Reading a predicted interface: a minibinder against the ribonuclease P protein

The target is the ribonuclease P protein component from Planctomycetota, a partner of the RNA-based enzyme that trims precursor tRNAs. The binder is a minibinder of 76 residues. The structures and the changes in binding described here all come from computational models; none of them has been observed in an experiment.

Target sequence: MPTFPQTHRMKAPAAFDRAYARRKSAADGVLVVYAVENGLPHPRLGCSVSRKAGGAVVRNRVKRLYREAFRLEQGQLPAGVDLVLIPRAGGPPTLAAVRASLVALARQAARKLGPPKGAV

Starting design: MSEKEKKEIIDLIEYLNGMEADDEFMRELAIRLLIFDFLENNSKEQIQFMMDELKKDPEYKELLKIFEEVLNAYLQ

Backbone model:
Amino acid sequence: MPTFPQTHRMKAPAAFDRAYARRKSAADGVLVVYAVENGLPHPRLGCSVSRKAGGAVVRNRVKRLYREAFRLEQGQLPAGVDLVLIPRAGGPPTLAAVRASLVALARQAARKLGPPKGAV
Amino acid sequence: MSEKEKKEIIDLIEYLNGMEADDEFMRELAIRLLIFDFLENNSKEQIQFMMDELKKDPEYKELLKIFEEVLNAYLQ
């Protein structure tokens, strides 16, 4: 088995301790957005959709919708956070609705975090 | 605990066990955030019930490990 360099793979418990301490969320009728401090100069998108949320077609449509919204709005999203999107019940809304909610909720969650702490 | 509360926790376990993402780090992050929220919003009795249910089935071995890690962080 090859070894995993420390720079390539962080130890799982330590990698997530910052997320627990530096997370906030916001939600509306369209989606839930977690903003988790990531220490990077840009946002990253996380889409996680449970098999309990629907069949493969529905889940793939939701994931595609969220990726497209992120691509289109990336310049308006807060830097320095991972944005984890969780769908609301009732299936995916329009692309326009997701784009608006993503931007608004990401900004709300990031503002609750405030300036980066421990970002040395 | 009511039977309704037990069902809600079992449903949550199945939801978490079914979580998928293109990136394993992001999958684990989503699971951990949801567990942390569960811990913040539920009683010690409900938390113990979830842990006991996870221990019953080897299918949940990875999820149990994650749950225990999040619980340790939460109690810090």

The starting design meets the target mainly through its first two helices and the loop between them. In helix 1, the binder's E14 forms a salt bridge with the target's K52, and the binder's Y15 rests against the target's S50. In the loop, the binder's E20 pairs with the target's R51 and R59, and its D22 with the target's R67. Helix 2 supplies most of the greasy contact: the binder's F25, E28 and L29 lie against the target's F16, and its L33 sits among the target's R23, Y34, V36 and V84. The binder's D37 and E40 both form salt bridges with the target's R23. Helix 4 adds a little, with the binder's V70 and A73 touching the target's Y20.

Each candidate below makes one change to the parent, which is the best design so far. Pause at each question and guess before reading on.

1. The first candidate changes L to R at position 29, in helix 2 of the binder. The parent's L29 rests against the target's F16. Can a long, positively charged side chain take over from a greasy one here? Prediction: the effect is negative, and the parent stays. The model does not settle on a reliable placement for the binder's R29, so its new contacts are unknown. A likely reason is that a charge suits the neighborhood of the target's F16 less well than leucine does.

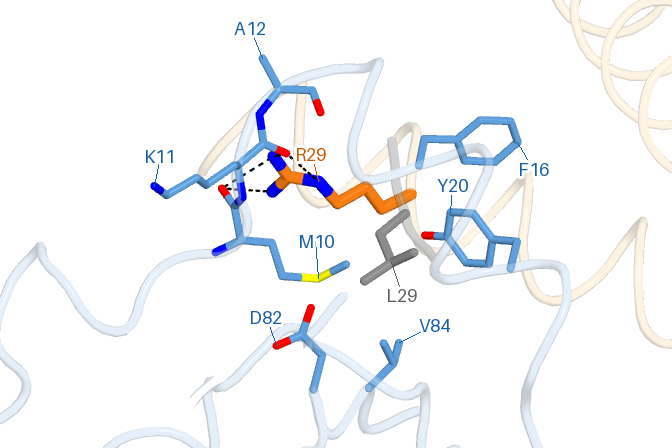
L to R at position 29, with the old side chain gray, the new one orange and the target's residues, including F16, Y20 and V84, blue. Dashes in these pictures mark polar contacts in a single prediction; the discussion ignores those that don't recur across predictions.

2. This candidate changes E to I at position 69, in helix 4. The parent's E69 has no steady contact with the target. Does swapping a charge for a greasy side chain matter at such a place? Prediction: affinity is essentially unchanged, and the parent stays. The binder's I69 finds no steady partner on the target either, which probably explains the flat result.

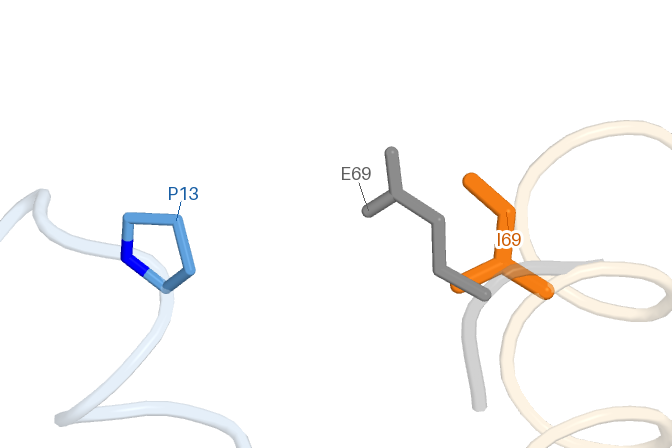
E to I at position 69, shown with the target's P13.

3. Here E becomes M at position 28, in helix 2. The parent's E28 lies against the target's F16 despite its charge. Would a greasy side chain do better beside that ring? Prediction: affinity is about the same, and the parent stays. The binder's M28 makes only slight contact with the target's Y20. Elsewhere, the model no longer shows the salt bridge from the binder's D37 to the target's R23, or the contact between the binder's A73 and the target's Y20. These losses might lead one to expect a drop, and the contacts do not explain why none appears.

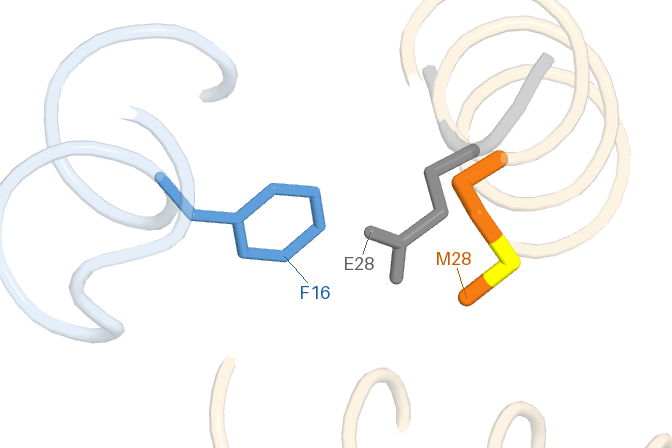
E to M at position 28, shown with the target's F16.

4. This candidate changes L to D at position 33, in helix 2. The parent's L33 touches the target's R23, Y34, V36 and V84. Could an acid gain from the nearby arginine? Prediction: affinity is far lower, and the parent stays. No trustworthy placement emerges for the binder's D33, so a pairing with the target's R23 cannot be claimed. The likely problem is a small, charged group where the target offers its two valines.

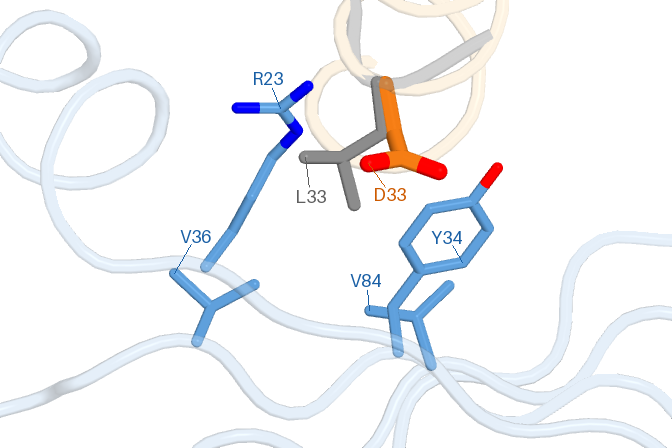
L to D at position 33, laid onto the earlier design's pose, with the target's R23, Y34, V36 and V84.

5. Now M becomes F at position 26, in helix 2. The parent's M26 touches only the target's G46. What does an aromatic ring do in its place? Prediction: affinity is far higher, and this candidate becomes the parent. The binder's F26 reaches the target's R44, G46 and D82, and its backbone hydrogen-bonds to the target's S48. The binder's E20 gives up its own backbone hydrogen bond to that serine. The broader contact of the larger, greasy side chain is a plausible source of the gain.

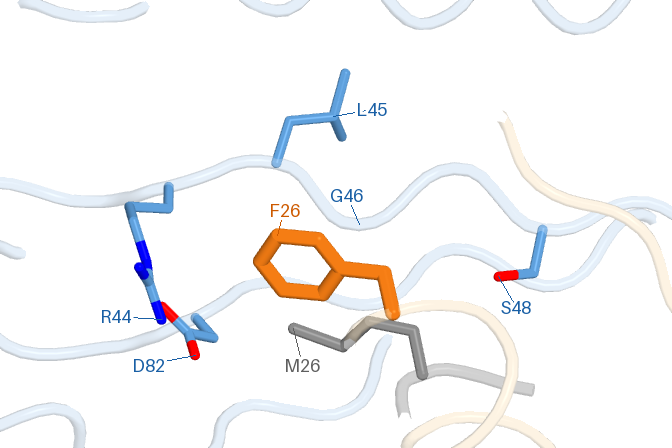
M to F at position 26, with the target's R44, L45, G46, S48 and D82.

6. This candidate returns to position 33 and changes L to W. The parent's L33 still sits among the target's R23, Y34, V36 and V84. If an acid is poor here, is a large aromatic better? Prediction: the effect is strongly negative, and the parent stays. The binder's W33 has no dependable placement, so its contacts cannot be read. Tryptophan keeps the greasy character but is much bulkier than leucine, and size is the likely trouble.

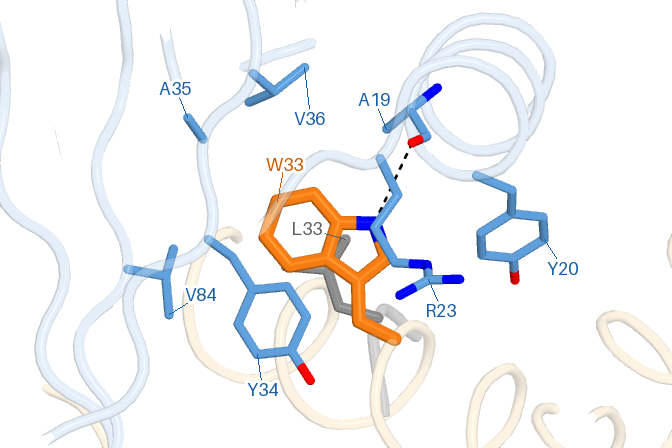
L to W at position 33, with the target's Y20, R23, Y34, V36 and V84 among the residues drawn.

7. Here M becomes D at position 19, in the loop after helix 1. The parent's M19 lies against the target's S48 and S50. Two serines might welcome a polar partner; do they? Prediction: affinity is far lower, and the parent stays. The binder's D19 does hydrogen-bond to the target's S48, and the side chain of the binder's Y15 gains a hydrogen bond to that serine's backbone. The binder's L34 also picks up the target's I86. Against this, the binder's F26 loses its backbone hydrogen bond to the target's S48, and its A21 loses contact with the same residue. The new polar contacts probably do not repay the loss of methionine's greasy surface.

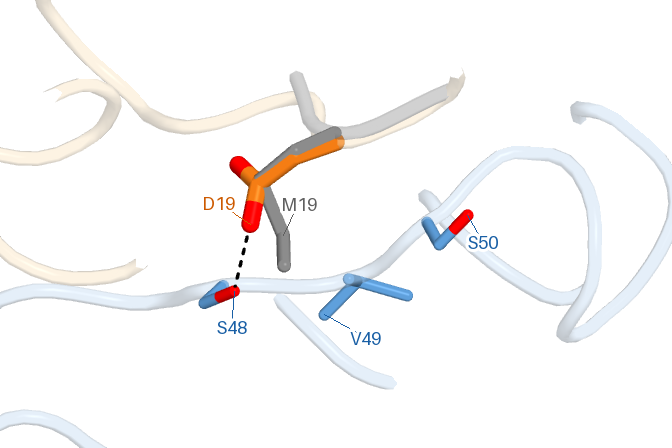
M to D at position 19, with the target's S48, V49 and S50.

8. This candidate changes F to S at position 26, in helix 2. The parent's F26 touches the target's R44, G46 and D82, with a backbone hydrogen bond to the target's S48. How much depends on the ring? Prediction: affinity is far lower, and the parent stays. The binder's S26 makes only faint contact with the target's L45, G46, C47 and S48. The binder's R32 and V70 also lose interactions with the target's Y20. The small, polar serine likely cannot replace the greasy surface of phenylalanine.

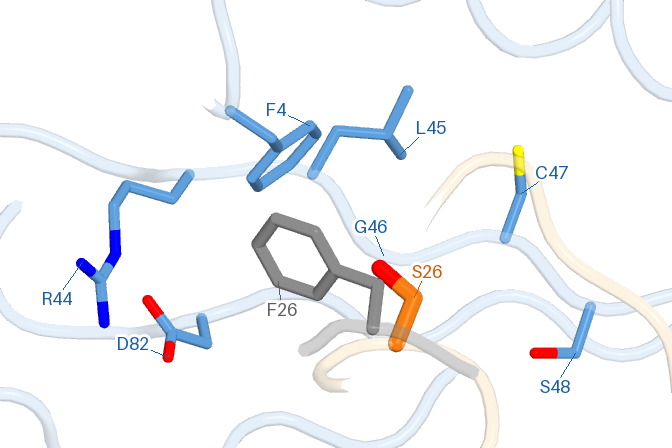
F to S at position 26, with the target's R44, G46, S48 and D82 among the residues drawn.

9. Now E becomes L at position 20, in the loop. The parent's E20 forms salt bridges with the target's R51 and R59, and its backbone hydrogen-bonds with the backbone of the target's V49. Can a greasy side chain of similar size stand in? Prediction: the effect is strongly negative, and the parent stays. The model gives no reliable placement for the binder's L20. Leucine has no charge to offer two arginines, which is the likely reason.

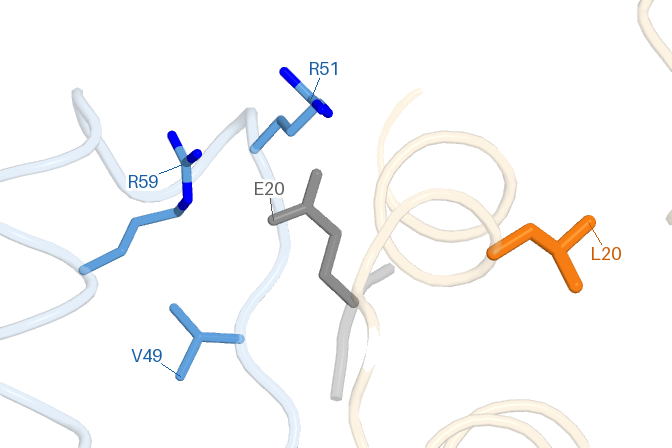
E to L at position 20, laid onto the earlier design's pose, with the target's V49, R51 and R59.

10. This candidate changes L to F at position 33, in helix 2. The parent's L33 touches the target's R23, Y34, V36 and V84. Is phenylalanine, smaller than tryptophan, acceptable? Prediction: affinity is far lower, and the parent stays. The binder's F33 keeps all four contacts and adds the target's Y20, yet the binder's E28, L29 and R32 all lose the target's F16. Added bulk may be disturbing the neighboring contacts.

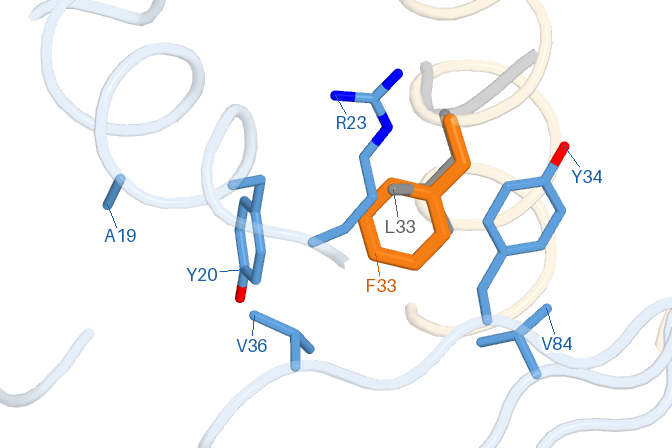
L to F at position 33, with the target's A19, Y20, R23, Y34, V36 and V84.

11. Here F becomes L at position 25, in helix 2. The parent's F25 lies against the target's F16. Will another greasy side chain serve as well? Prediction: affinity is far lower, and the parent stays. The binder's L25 still touches the target's F16 and adds A12, so the loss is not one of local contact count. The binder's F26, however, loses the target's R44 and its backbone hydrogen bond to S48. Losing the aromatic ring at position 25 is a likely cause.

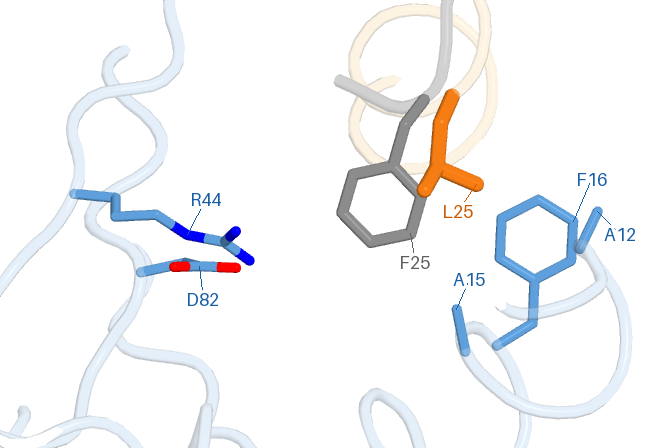
F to L at position 25, with the target's A12, A15, F16, R44 and D82.

12. This candidate changes F to R at position 25. The parent's F25 makes the same contact with the target's F16. Can a long, charged side chain find something else to hold? Prediction: the effect is strongly negative, and the parent stays. The binder's R25 rests on the target's P13 and no longer touches F16. The binder's F26 again loses the target's R44 and the hydrogen bond to S48, along with D82, while gaining V84. As with leucine, the aromatic ring is gone, and here a charge is added.

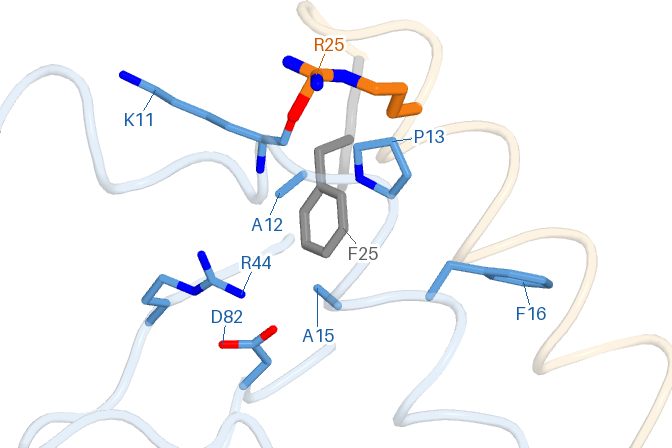
F to R at position 25, with the target's K11, A12, P13, A15, F16, R44 and D82.

13. Now Y becomes W at position 15, in helix 1. The parent's Y15 touches the target's S50 and hydrogen-bonds to it through its backbone. Does a larger aromatic help or crowd? Prediction: affinity is higher, and this candidate becomes the parent. The binder's W15 keeps both interactions and adds contact with the target's K52, A53 and R88. The binder's M19 and A30 now reach the target's I86, and its F26 reaches V84, while its L33 loses V36. The wider aromatic surface probably helps.

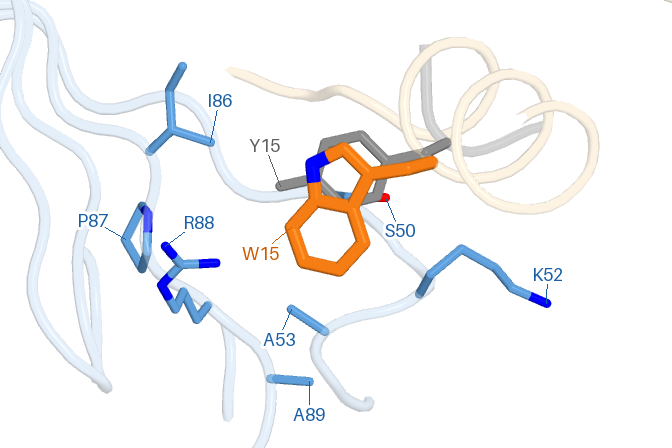
Y to W at position 15, with the target's S50, K52, A53, I86, P87, R88 and A89.

14. This candidate changes A to K at position 73, in helix 4. The parent's A73 touches the target's Y20. Does a longer, positive side chain bring a benefit? Prediction: affinity is about the same, and the parent stays. The binder's K73 keeps the target's Y20 and forms a salt bridge with D17. Nothing in the contacts explains why this addition earns no gain.

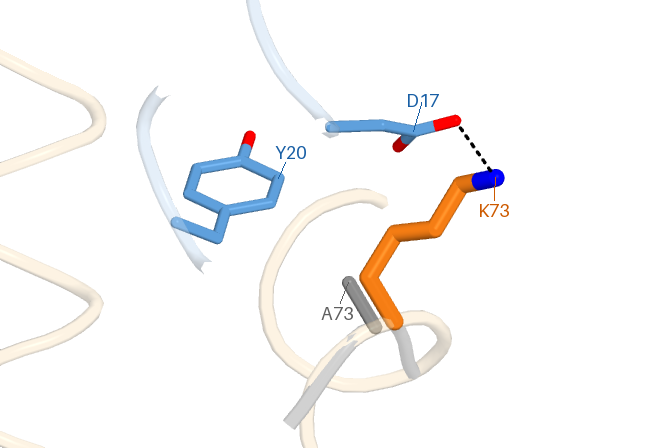
A to K at position 73, with the target's D17 and Y20.

15. Here K becomes E at position 65, in helix 4. The parent's K65 has no steady contact with the target. Does reversing its charge matter? Prediction: no real difference in affinity, and the parent stays. The binder's E65 has no steady contact either, in keeping with a position outside the interface.

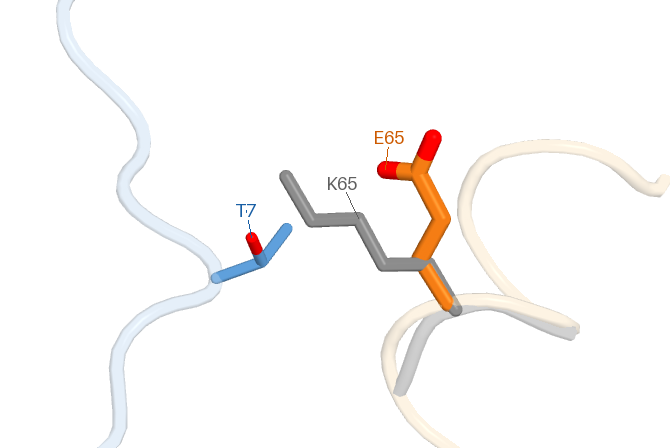
K to E at position 65, shown with the target's T7.

16. This candidate changes F to W at position 36, in helix 2. The parent's F36 touches the target's Y20 and R23. Does a bigger ring system add anything? Prediction: affinity is about the same, and the parent stays. The binder's W36 touches the same two residues, while the binder's L33 loses the target's V84. The unchanged local contacts fit the flat result.

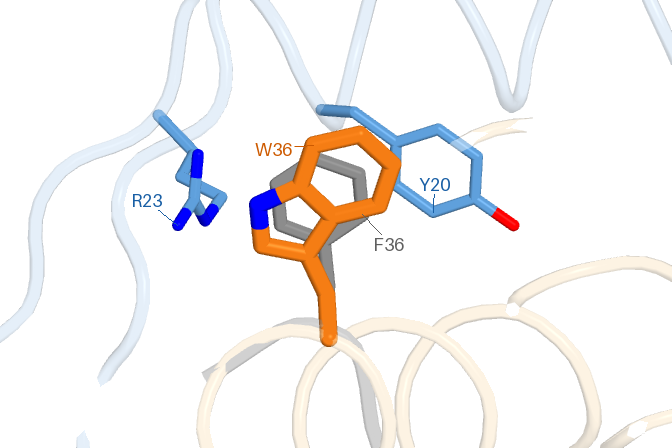
F to W at position 36, with the target's Y20 and R23.

The best design overall is the parent from candidate 13, which differs from the start by M to F at position 26 and Y to W at position 15. Its predicted affinity is far higher than the starting design's.

Final design: MSEKEKKEIIDLIEWLNGMEADDEFFRELAIRLLIFDFLENNSKEQIQFMMDELKKDPEYKELLKIFEEVLNAYLQ

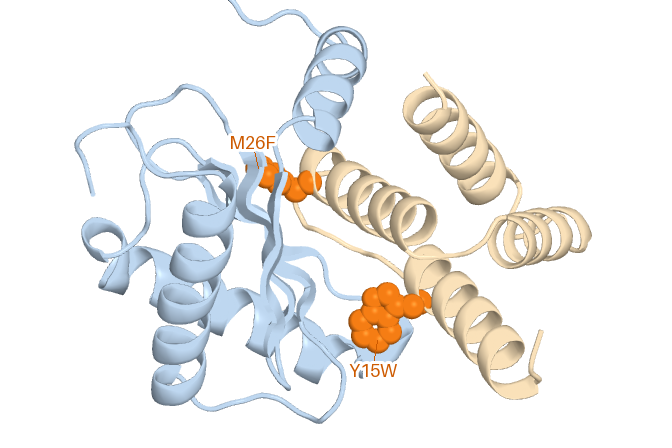
The whole final complex, with the target pale blue, the binder pale orange and the side chains that differ from the start as orange spheres.

What does this target want from a binder? The predictions favor a greasy helix 2 flanked by acids. Position 26 wants a large, greasy side chain: phenylalanine is predicted to beat both methionine and serine beside the target's G46 and D82. Position 25 favors phenylalanine against the target's F16, since leucine and arginine both fall far short. Position 33 favors leucine: aspartate, phenylalanine and tryptophan are all predicted to be far worse, so both charge and extra bulk are best avoided. Position 29 prefers leucine to arginine.

Around helix 1 and its loop, position 15 favors a broad aromatic, with tryptophan ahead of tyrosine. Position 19 prefers methionine to aspartate, even though the acid gains a hydrogen bond. Position 20 favors glutamate, facing the target's R51 and R59. The binder's acids at 14, 22, 37 and 40 also pair with basic target residues, but no candidate changes them, so their worth remains untested.

Other positions are more forgiving. The single changes tried at 28, 36, 65, 69 and 73 leave predicted affinity about where it was, and the lysine at 73 shows that a new salt bridge need not bring a gain. The phenylalanine at 33 teaches the companion lesson: more contacts at one position do not guarantee a better design. The predictions favor filling the greasy patches with side chains of the right size, keeping the glutamate that faces the arginines, and avoiding charge where the target is greasy.